Biochemist: The target is a toxin, or possibly one domain of it: MLDGNDPMAHPRIHERHPEIEDGDVLAAWRSALLSASRMDGAGSWITVGVDGRGRLLEMVSVRNRGGRWLVYHAMTPPSRKTMNELKPAGRKP

The starting binder is a nanobody of 115 residues: QLQLVESGGGLVQAGGSMRLSCAASRNVDIPYTGWHRQAPGKQRELVAKIRSGRTDYADSVKGRFTISRDNTKNTVYLQMNSLKVEDTAVYYCAALPYSSNELYWGQGTQVTVSS

The predicted pose of the binder on its target:
């Protein structure tokens, strides 16, 4: 359940990005393409996934004390910074 | 400007097999390639992906579907075995080149599984 559990989407996401609903975050989480730990001491993760409308979303999340993920940032399309951060996992000459 | 073209879809009976192809218009270094599907009235969902030689599958297709890539042909395949009616959907190829923050999609190919 925890590994497949729906995350919580922070209300600020929709407030700042009205085009992103909680359901879009859930769909993108389930269809994650790339993710990495940010190694920032806070345990945050950056994820890029595809929502149910085919949009590419970046998401930043932390695991809360109950073991559930909280997504506290999302935007579409992903920033170039995010893509640069994630690309080493897929880069191969 | 990367273009993806799916082919191989059609009508098949339950229990049957089908192979989808996704041809890329250029030989580019693509860290991510995957297959997604969308059934009528449902959200688009990931089916299978390749990233850096690693493959992953949705639980609903594990053991029945195989994704593979032939870099000499710039083509990604989805081999679908033991097909079920619930696999009926439009199947989309997706790719994310190194130079892009945009996902490239094919036009989709219909797969219909009849009982």
């Amino acid at each position: 359940m925890l590994d497949g559990n729906d995350p919580m989407a922070h209300p600020r996401i929709h407030e700042r990005h009205p085009e992103i609903e909680d359901g879009d975050v859930l769909a993108a989480w389930r269809s994650a393409l790339l993710s990495a730990s940010r190694m920032d001491g806070a345990g945050s993760w950056i994820t890029v996934g595809v929502d149910g409308r085919g949009r590419l979303l970046e998401m930043v999340s932390v695991r809360n004390r109950g073991g559930r993920w909280l997504v506290y940032h999302a935007m579409t399309p992903p920033s170039r910074k995010t893509m640069n951060e994630l690309k080493p996992a897929g880069r191969k000459p | 400007q990367l273009q993806l073209v799916e082919s191989g879809g059609g009508l098949v009976q339950a229990g049957g097999s089908m192979r989808l192809s996704c041809a890329a218009s250029r030989n580019v270094d693509i860290p991510y390639t995957g297959w997604h599907r969308q059934a009528p009235g449902k959200q688009r969902e990931l089916v299978a992906k390749i990233r850096s030689g690693r493959t992953d599958y949705a639980d609903s297709v594990k053991g029945r579907f195989t994704i593979s890539r032939d870099n000499t042909k710039n083509t990604v395949y989805l081999q679908m075995n033991s097909l079920k009616v619930e696999d009926t959907a439009v199947y989309y190829c997706a790719a994310l080149p190194y130079s892009s923050n945009e996902l490239y999609w094919g036009q989709g190919t219909q797969v219909t599984v009849s009982s």

How does it sit on the toxin?

Structural biologist: It uses both its loops and its framework. I number each chain sequentially, without an antibody scheme. In CDR3, L96 rests against toxin L56 and M83, L103 meets toxin L33, V50 and L56, and Y98 lies along toxin K87. Y32 in CDR1 touches toxin L33, while K49 and R51 in CDR2 reach toxin A32 and L34. The framework covers toxin S31, V50, G52 and G54.

All the structures and outcomes here are predictions from a model, with no experimental test behind them. Each mutant is built on and compared with the best design so far, which I call the parent.

Biochemist: What does S99W+N101L do?

Structural biologist: In the parent's CDR3, S99 grazes toxin R80 and K87, and N101 hydrogen-bonds to the backbone of toxin P78. Predicted binding is reduced. The model cannot place the mutant reliably. A leucine side chain cannot make that bond, and tryptophan may crowd the loop, but either change could be responsible.

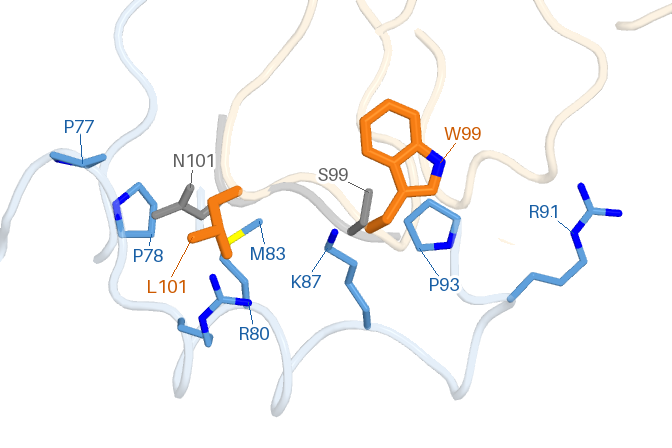
S99W+N101L near toxin P78, R80 and K87, with old side chains in gray, new ones in orange and toxin residues in blue. Throughout, dashed lines are the polar contacts of just the one model drawn; some don't hold up in repeat predictions, and the text doesn't count them.

Biochemist: And K49L+L96N?

Structural biologist: K49 donates a hydrogen bond to the backbone of toxin A32, and L96 lies against toxin L56 and M83. This mutant is a poorer predicted binder. The nanobody shifts, bringing L49 to toxin S31 and N96 to toxin L33, and its framework contacts around toxin V50 and G52 rearrange. A polar amide probably suits the greasy site at 96 badly, though that change is never seen alone.

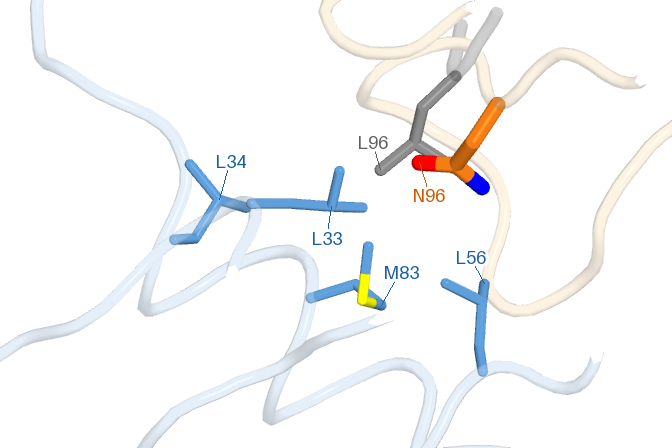
L96N with toxin L33, L34, L56 and M83.

Biochemist: What about K49H?

Structural biologist: This replaces the same lysine, bonded to toxin A32. Predicted binding is essentially unchanged, so the parent stays. H49 leans on toxin L33, and binder R51 leaves toxin L34. The lysine's bond appears to be replaceable.

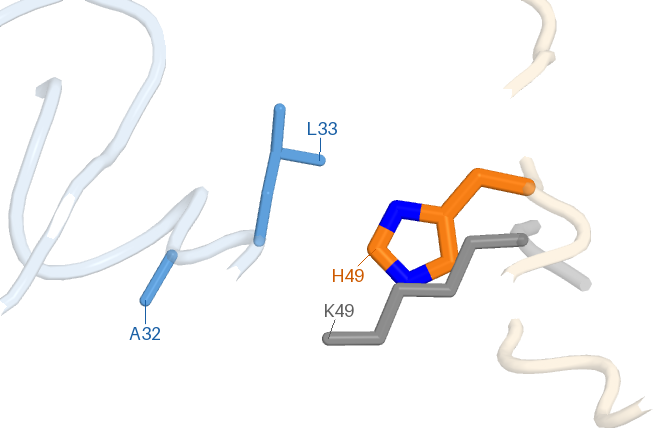
K49H beside toxin A32 and L33.

Biochemist: How does S99R fare?

Structural biologist: The serine only brushes toxin R80 and K87. Computed binding holds about level. R99 makes a hydrogen bond to toxin R80, but through its backbone, so the long side chain seems to add little.

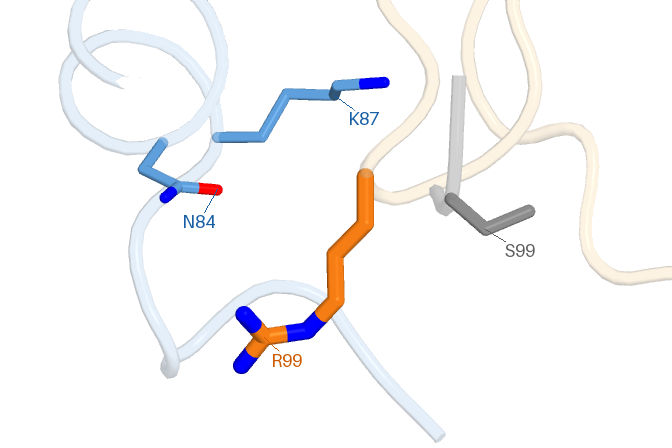
S99R near toxin N84 and K87.

Biochemist: What happens with I30Y+N101M?

Structural biologist: I30 in CDR1 has no lasting contact, and N101 bonds to the backbone of toxin P78. The mutant is more likely to bind, by the model, and becomes the parent. In a shifted pose, M101 lies against toxin M83 and K87, and L96 gains toxin L34. Flexible, nonpolar methionine plausibly fits well against another methionine and a lysine's hydrocarbon stem. Y30 finds no steady partner here, but may still contribute.

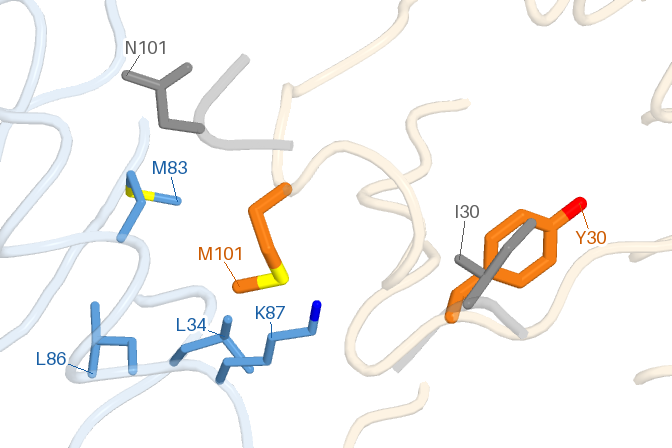
I30Y+N101M near toxin L34, M83 and K87, with the old binder laid onto the new pose.

Biochemist: On that parent, what does K49W+M101I do?

Structural biologist: K49 bonds to toxin A32, and M101 touches toxin M83 and K87. Computed binding goes down sharply. No dependable pose emerges, so I can only suggest that tryptophan is too bulky, that branched isoleucine fits badly, or both.

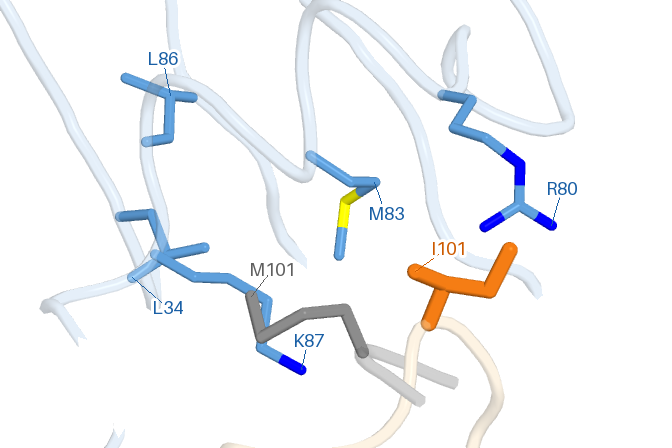
M101I with toxin R80, M83 and K87.

Biochemist: And M101V by itself?

Structural biologist: Again the methionine starts against toxin M83 and K87. The mutant is inferior by the score. V101 keeps toxin M83 but trades K87 for R80, and binder L96 loses toxin L34. New bonds from the CDR3 backbone to toxin K87 do not compensate. Methionine's reach and flexibility probably matter here.

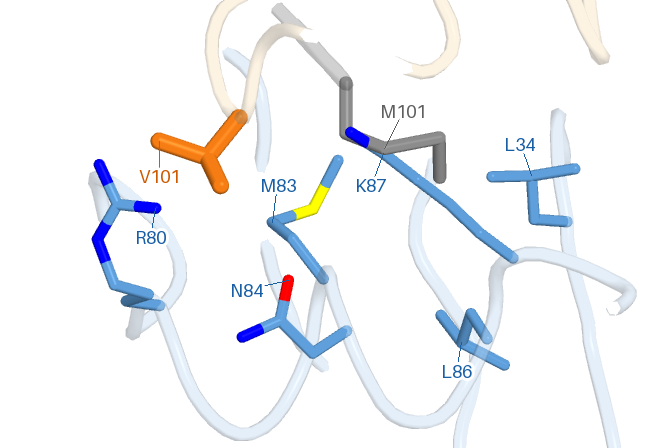
M101V among toxin R80, M83, N84 and K87.

Biochemist: What comes of Y32M+R51S?

Structural biologist: Y32 touches toxin L33, and R51 touches toxin L34. The mutant and parent are about even by the score, so neither change is kept. M32 preserves the leucine contact, S51 has no steady partner, and framework W105 regains toxin G54. Neither the ring nor the arginine seems essential.

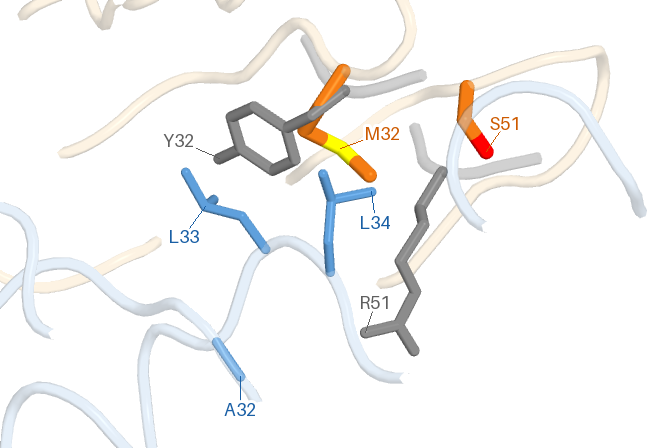
Y32M+R51S beside toxin A32, L33 and L34.

Biochemist: How about K49W+Y98E?

Structural biologist: K49 has its bond to toxin A32. Y98 lies against toxin K87 and P88, with its backbone bonded to that lysine. Predicted binding is greatly reduced, and the model settles on no clear arrangement. Glutamate might seem suited to this basic stretch of toxin, but it gives up the ring's broad surface. Tryptophan at 49 is also a suspect again.

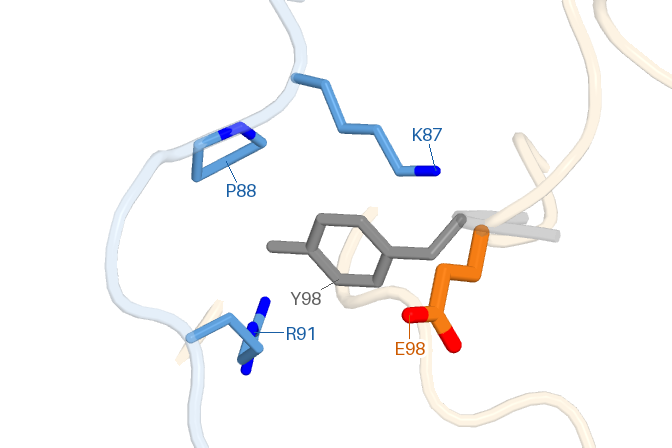
Y98E near toxin K87, P88 and R91, with the mutant laid onto the parent's pose.

Biochemist: What about K49Y+L103V?

Structural biologist: K49 reaches toxin A32, while L103 in CDR3 sits against toxin L33 and L56. By the model, this mutant is far less likely to bind. Its placement is uncertain. A large ring at 49 could crowd the interface and a shorter residue at 103 could leave a gap, but I cannot separate the two.

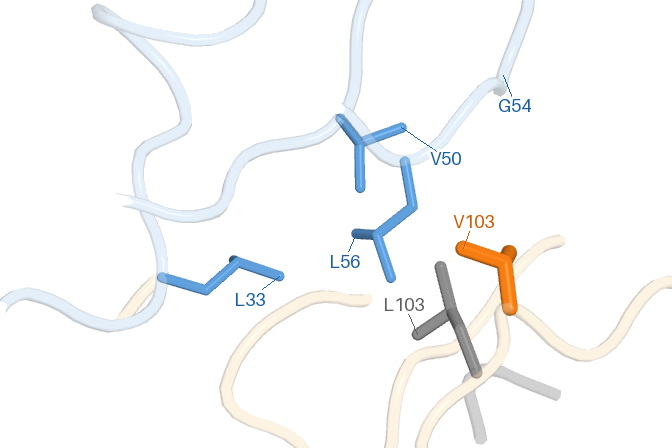
L103V with toxin L33, V50, G54 and L56.

Biochemist: What does L103T do alone?

Structural biologist: It replaces the leucine touching toxin L33 and L56. The result is a much poorer predicted binder, with no trustworthy pose. Threonine is shorter and partly polar, probably a bad match for two leucines.

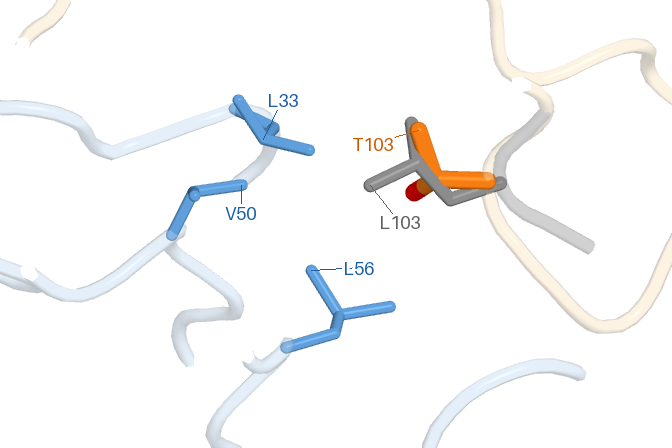
L103T near toxin L33, V50 and L56, with the mutant laid onto the parent's pose.

Biochemist: And L103G?

Structural biologist: The side chain that meets toxin L33 and L56 is removed altogether. Computed binding goes down steeply, and the nanobody finds no definite position. Glycine would leave that hydrophobic patch uncovered and may loosen the loop.

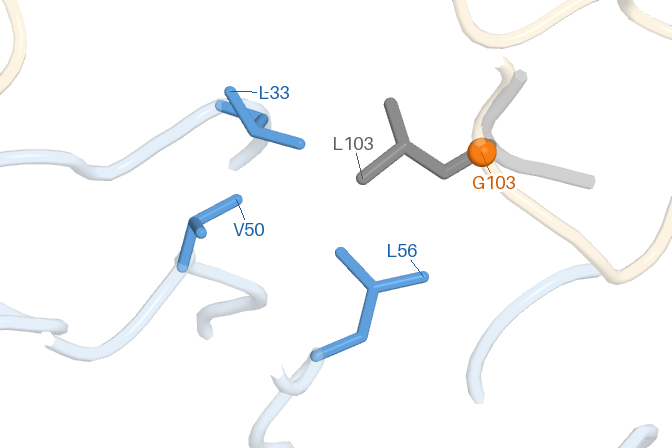
L103G beside toxin L33, V50 and L56.

Biochemist: What happens with L103I?

Structural biologist: Here the leucine against toxin L33 and L56 becomes its isomer. Predicted binding is severely reduced. I103 retains toxin L56 but misses L33, and binder M101 moves from toxin K87 to R80. Size and greasiness are conserved, so shape is the likely cause: isoleucine branches closer to the backbone than leucine does.

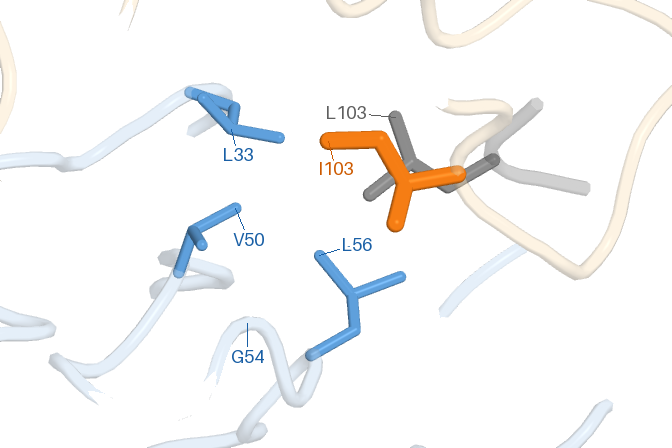
L103I with toxin L33, V50, G54 and L56.

Biochemist: How does R51L+Y98M compare?

Structural biologist: R51 touches toxin L34, and Y98 covers toxin K87 and P88. Predicted binding hardly moves, and the parent stays. L51 meets toxin L33. M98 keeps the backbone bond to toxin K87 and lies along K87, P88 and G90, although binder L96 loses toxin L34 and M83. A long nonpolar chain can apparently stand in for the ring.

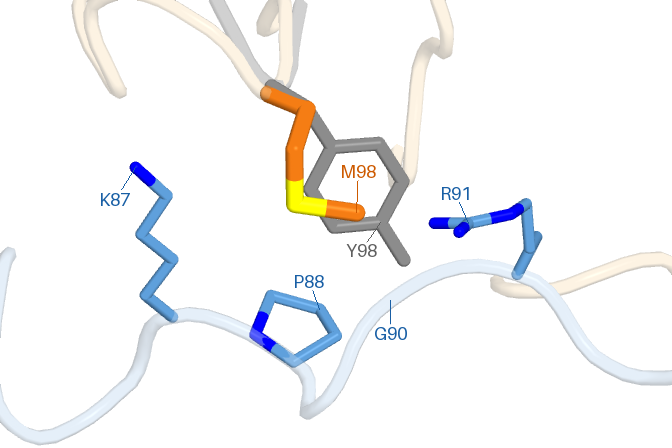
Y98M along toxin K87, P88, G90 and R91.

Biochemist: What about P31V+E102I?

Structural biologist: P31 in CDR1 touches toxin L34, while E102 in CDR3 has no steady partner. Computed binding goes up, and both changes join the parent. V31 spans toxin L34 and P88, and binder R51 and Y98 gain hydrogen bonds to the toxin backbone at L33 and P88, respectively. Valine may fill that nonpolar space better. I102 makes no lasting contact, but losing a charge or reshaping the loop could also help.

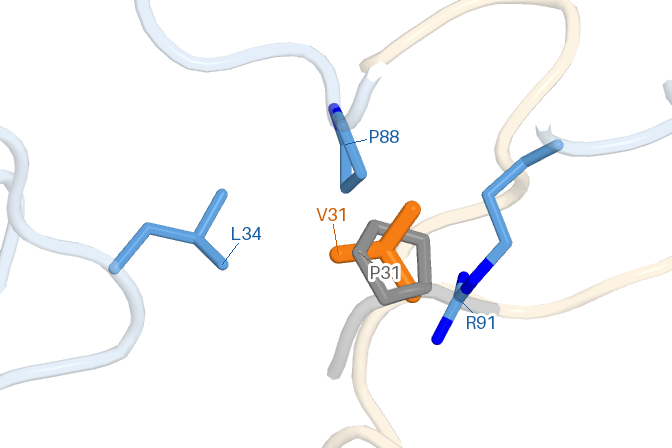
P31V near toxin L34, P88 and R91.

Biochemist: And V31Y+Y98G?

Structural biologist: V31 bridges toxin L34 and P88. Y98 now touches toxin K87, P88 and R91 through P93, with hydrogen bonds along that stretch. The mutant is far inferior by the score. The pose shifts, Y31 moves to toxin K87, G98 only skims that lysine, and framework R44 loses its backbone bond with toxin G52. Stripping the side chain from 98 probably costs a lot, and a ring at 31 may not fit.

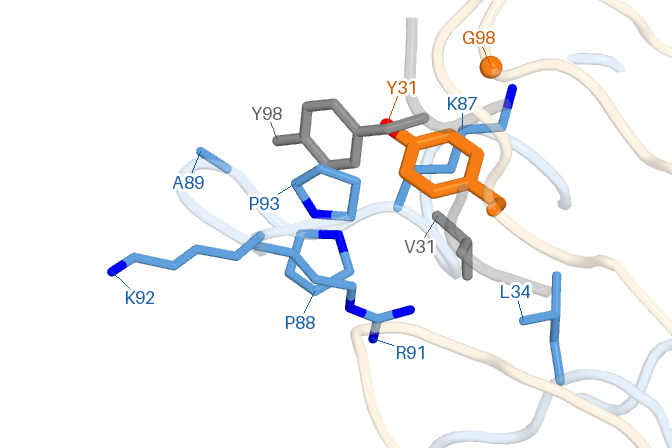
V31Y+Y98G with toxin L34, K87, P88 and R91 through P93.

Biochemist: What does Y32V+S99R do?

Structural biologist: Y32 rests on toxin L33, and in this parent S99 touches toxin P93. The mutant is about as likely to bind, by the model, and is not carried forward. V32 reaches toxin L33 and L34, while R99 merely brushes toxin K87. Nearby gains and losses may cancel out.

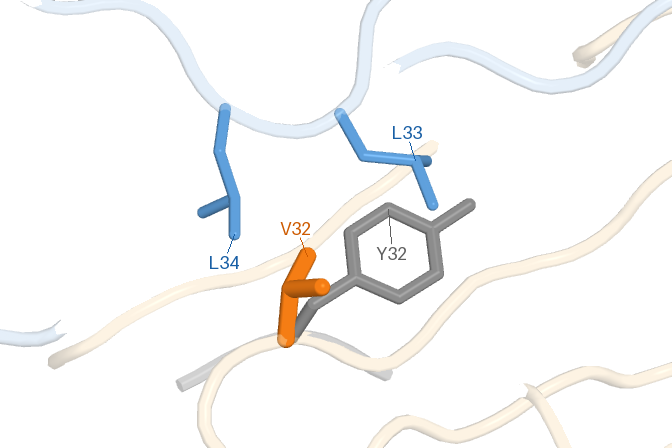
Y32V beside toxin L33 and L34.

Biochemist: How about Y32I?

Structural biologist: The tyrosine's partner is again toxin L33. This is a better predicted binder, and it becomes the parent. I32 touches the same leucine, so the contacts do not explain the gain. Isoleucine may fit more snugly, though methionine and valine, each paired with another change, bring no clear benefit.

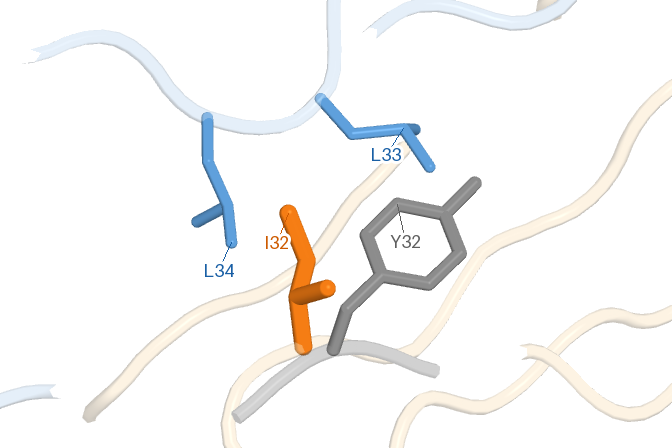
Y32I beside toxin L33 and L34.

Biochemist: What happens with R51Y?

Structural biologist: R51 lies against toxin L34. Predicted binding is reduced, so the arginine stays. Y51 has no steady contact. Serine also loses that contact, without an evident penalty in Y32M+R51S, so the cost may come from the rigid ring or from the different parent.

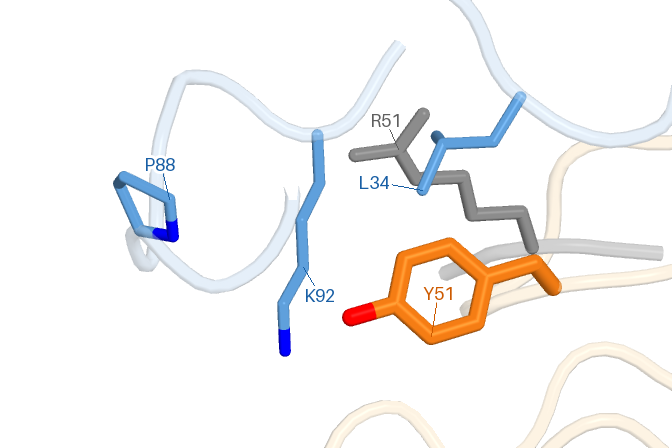
R51Y near toxin L34, P88 and K92.

Biochemist: Which design comes out best overall?

Structural biologist: The one carrying I30Y+P31V+Y32I+N101M+E102I: QLQLVESGGGLVQAGGSMRLSCAASRNVDYVITGWHRQAPGKQRELVAKIRSGRTDYADSVKGRFTISRDNTKNTVYLQMNSLKVEDTAVYYCAALPYSSMILYWGQGTQVTVSS

It is a far better predicted binder than the start, and the model is confident of its interface. Toxin R91 now forms a salt bridge with binder D29 and hydrogen bonds with binder S52 and the backbone of Y30.

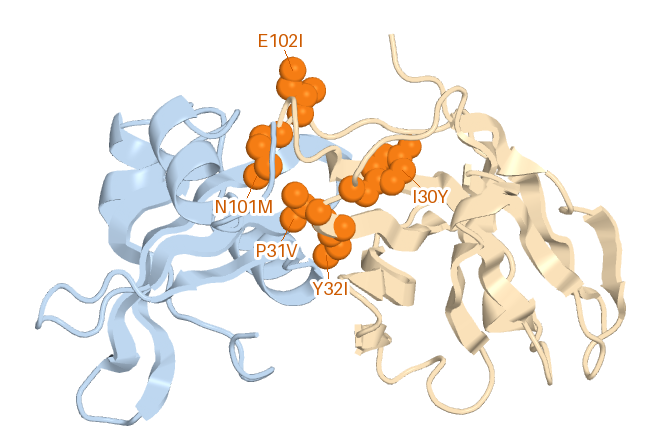
The whole final complex, with the toxin in pale blue, the binder in pale orange and side chains that differ from the start as orange spheres.

Biochemist: So what does this toxin want from a binder?

Structural biologist: The predictions favor nonpolar side chains of particular shapes. The clearest case is leucine at binder 103, against toxin L33 and L56. They also favor isoleucine at 32 against toxin L33, and methionine at 101 against toxin M83 and K87. Paired changes give less direct support to valine at 31, leucine at 96, and tyrosine or methionine at 98 along toxin K87 and P88. Around these, the best design keeps its framework against toxin S31, V50 and G52, and offers polar partners to toxin R91.

The predictions argue against shortening binder 103 or moving its branch point, against valine at 101 and against tyrosine at 51. More tentatively, they disfavor tryptophan or tyrosine at 49, asparagine at 96, and glycine or glutamate at 98.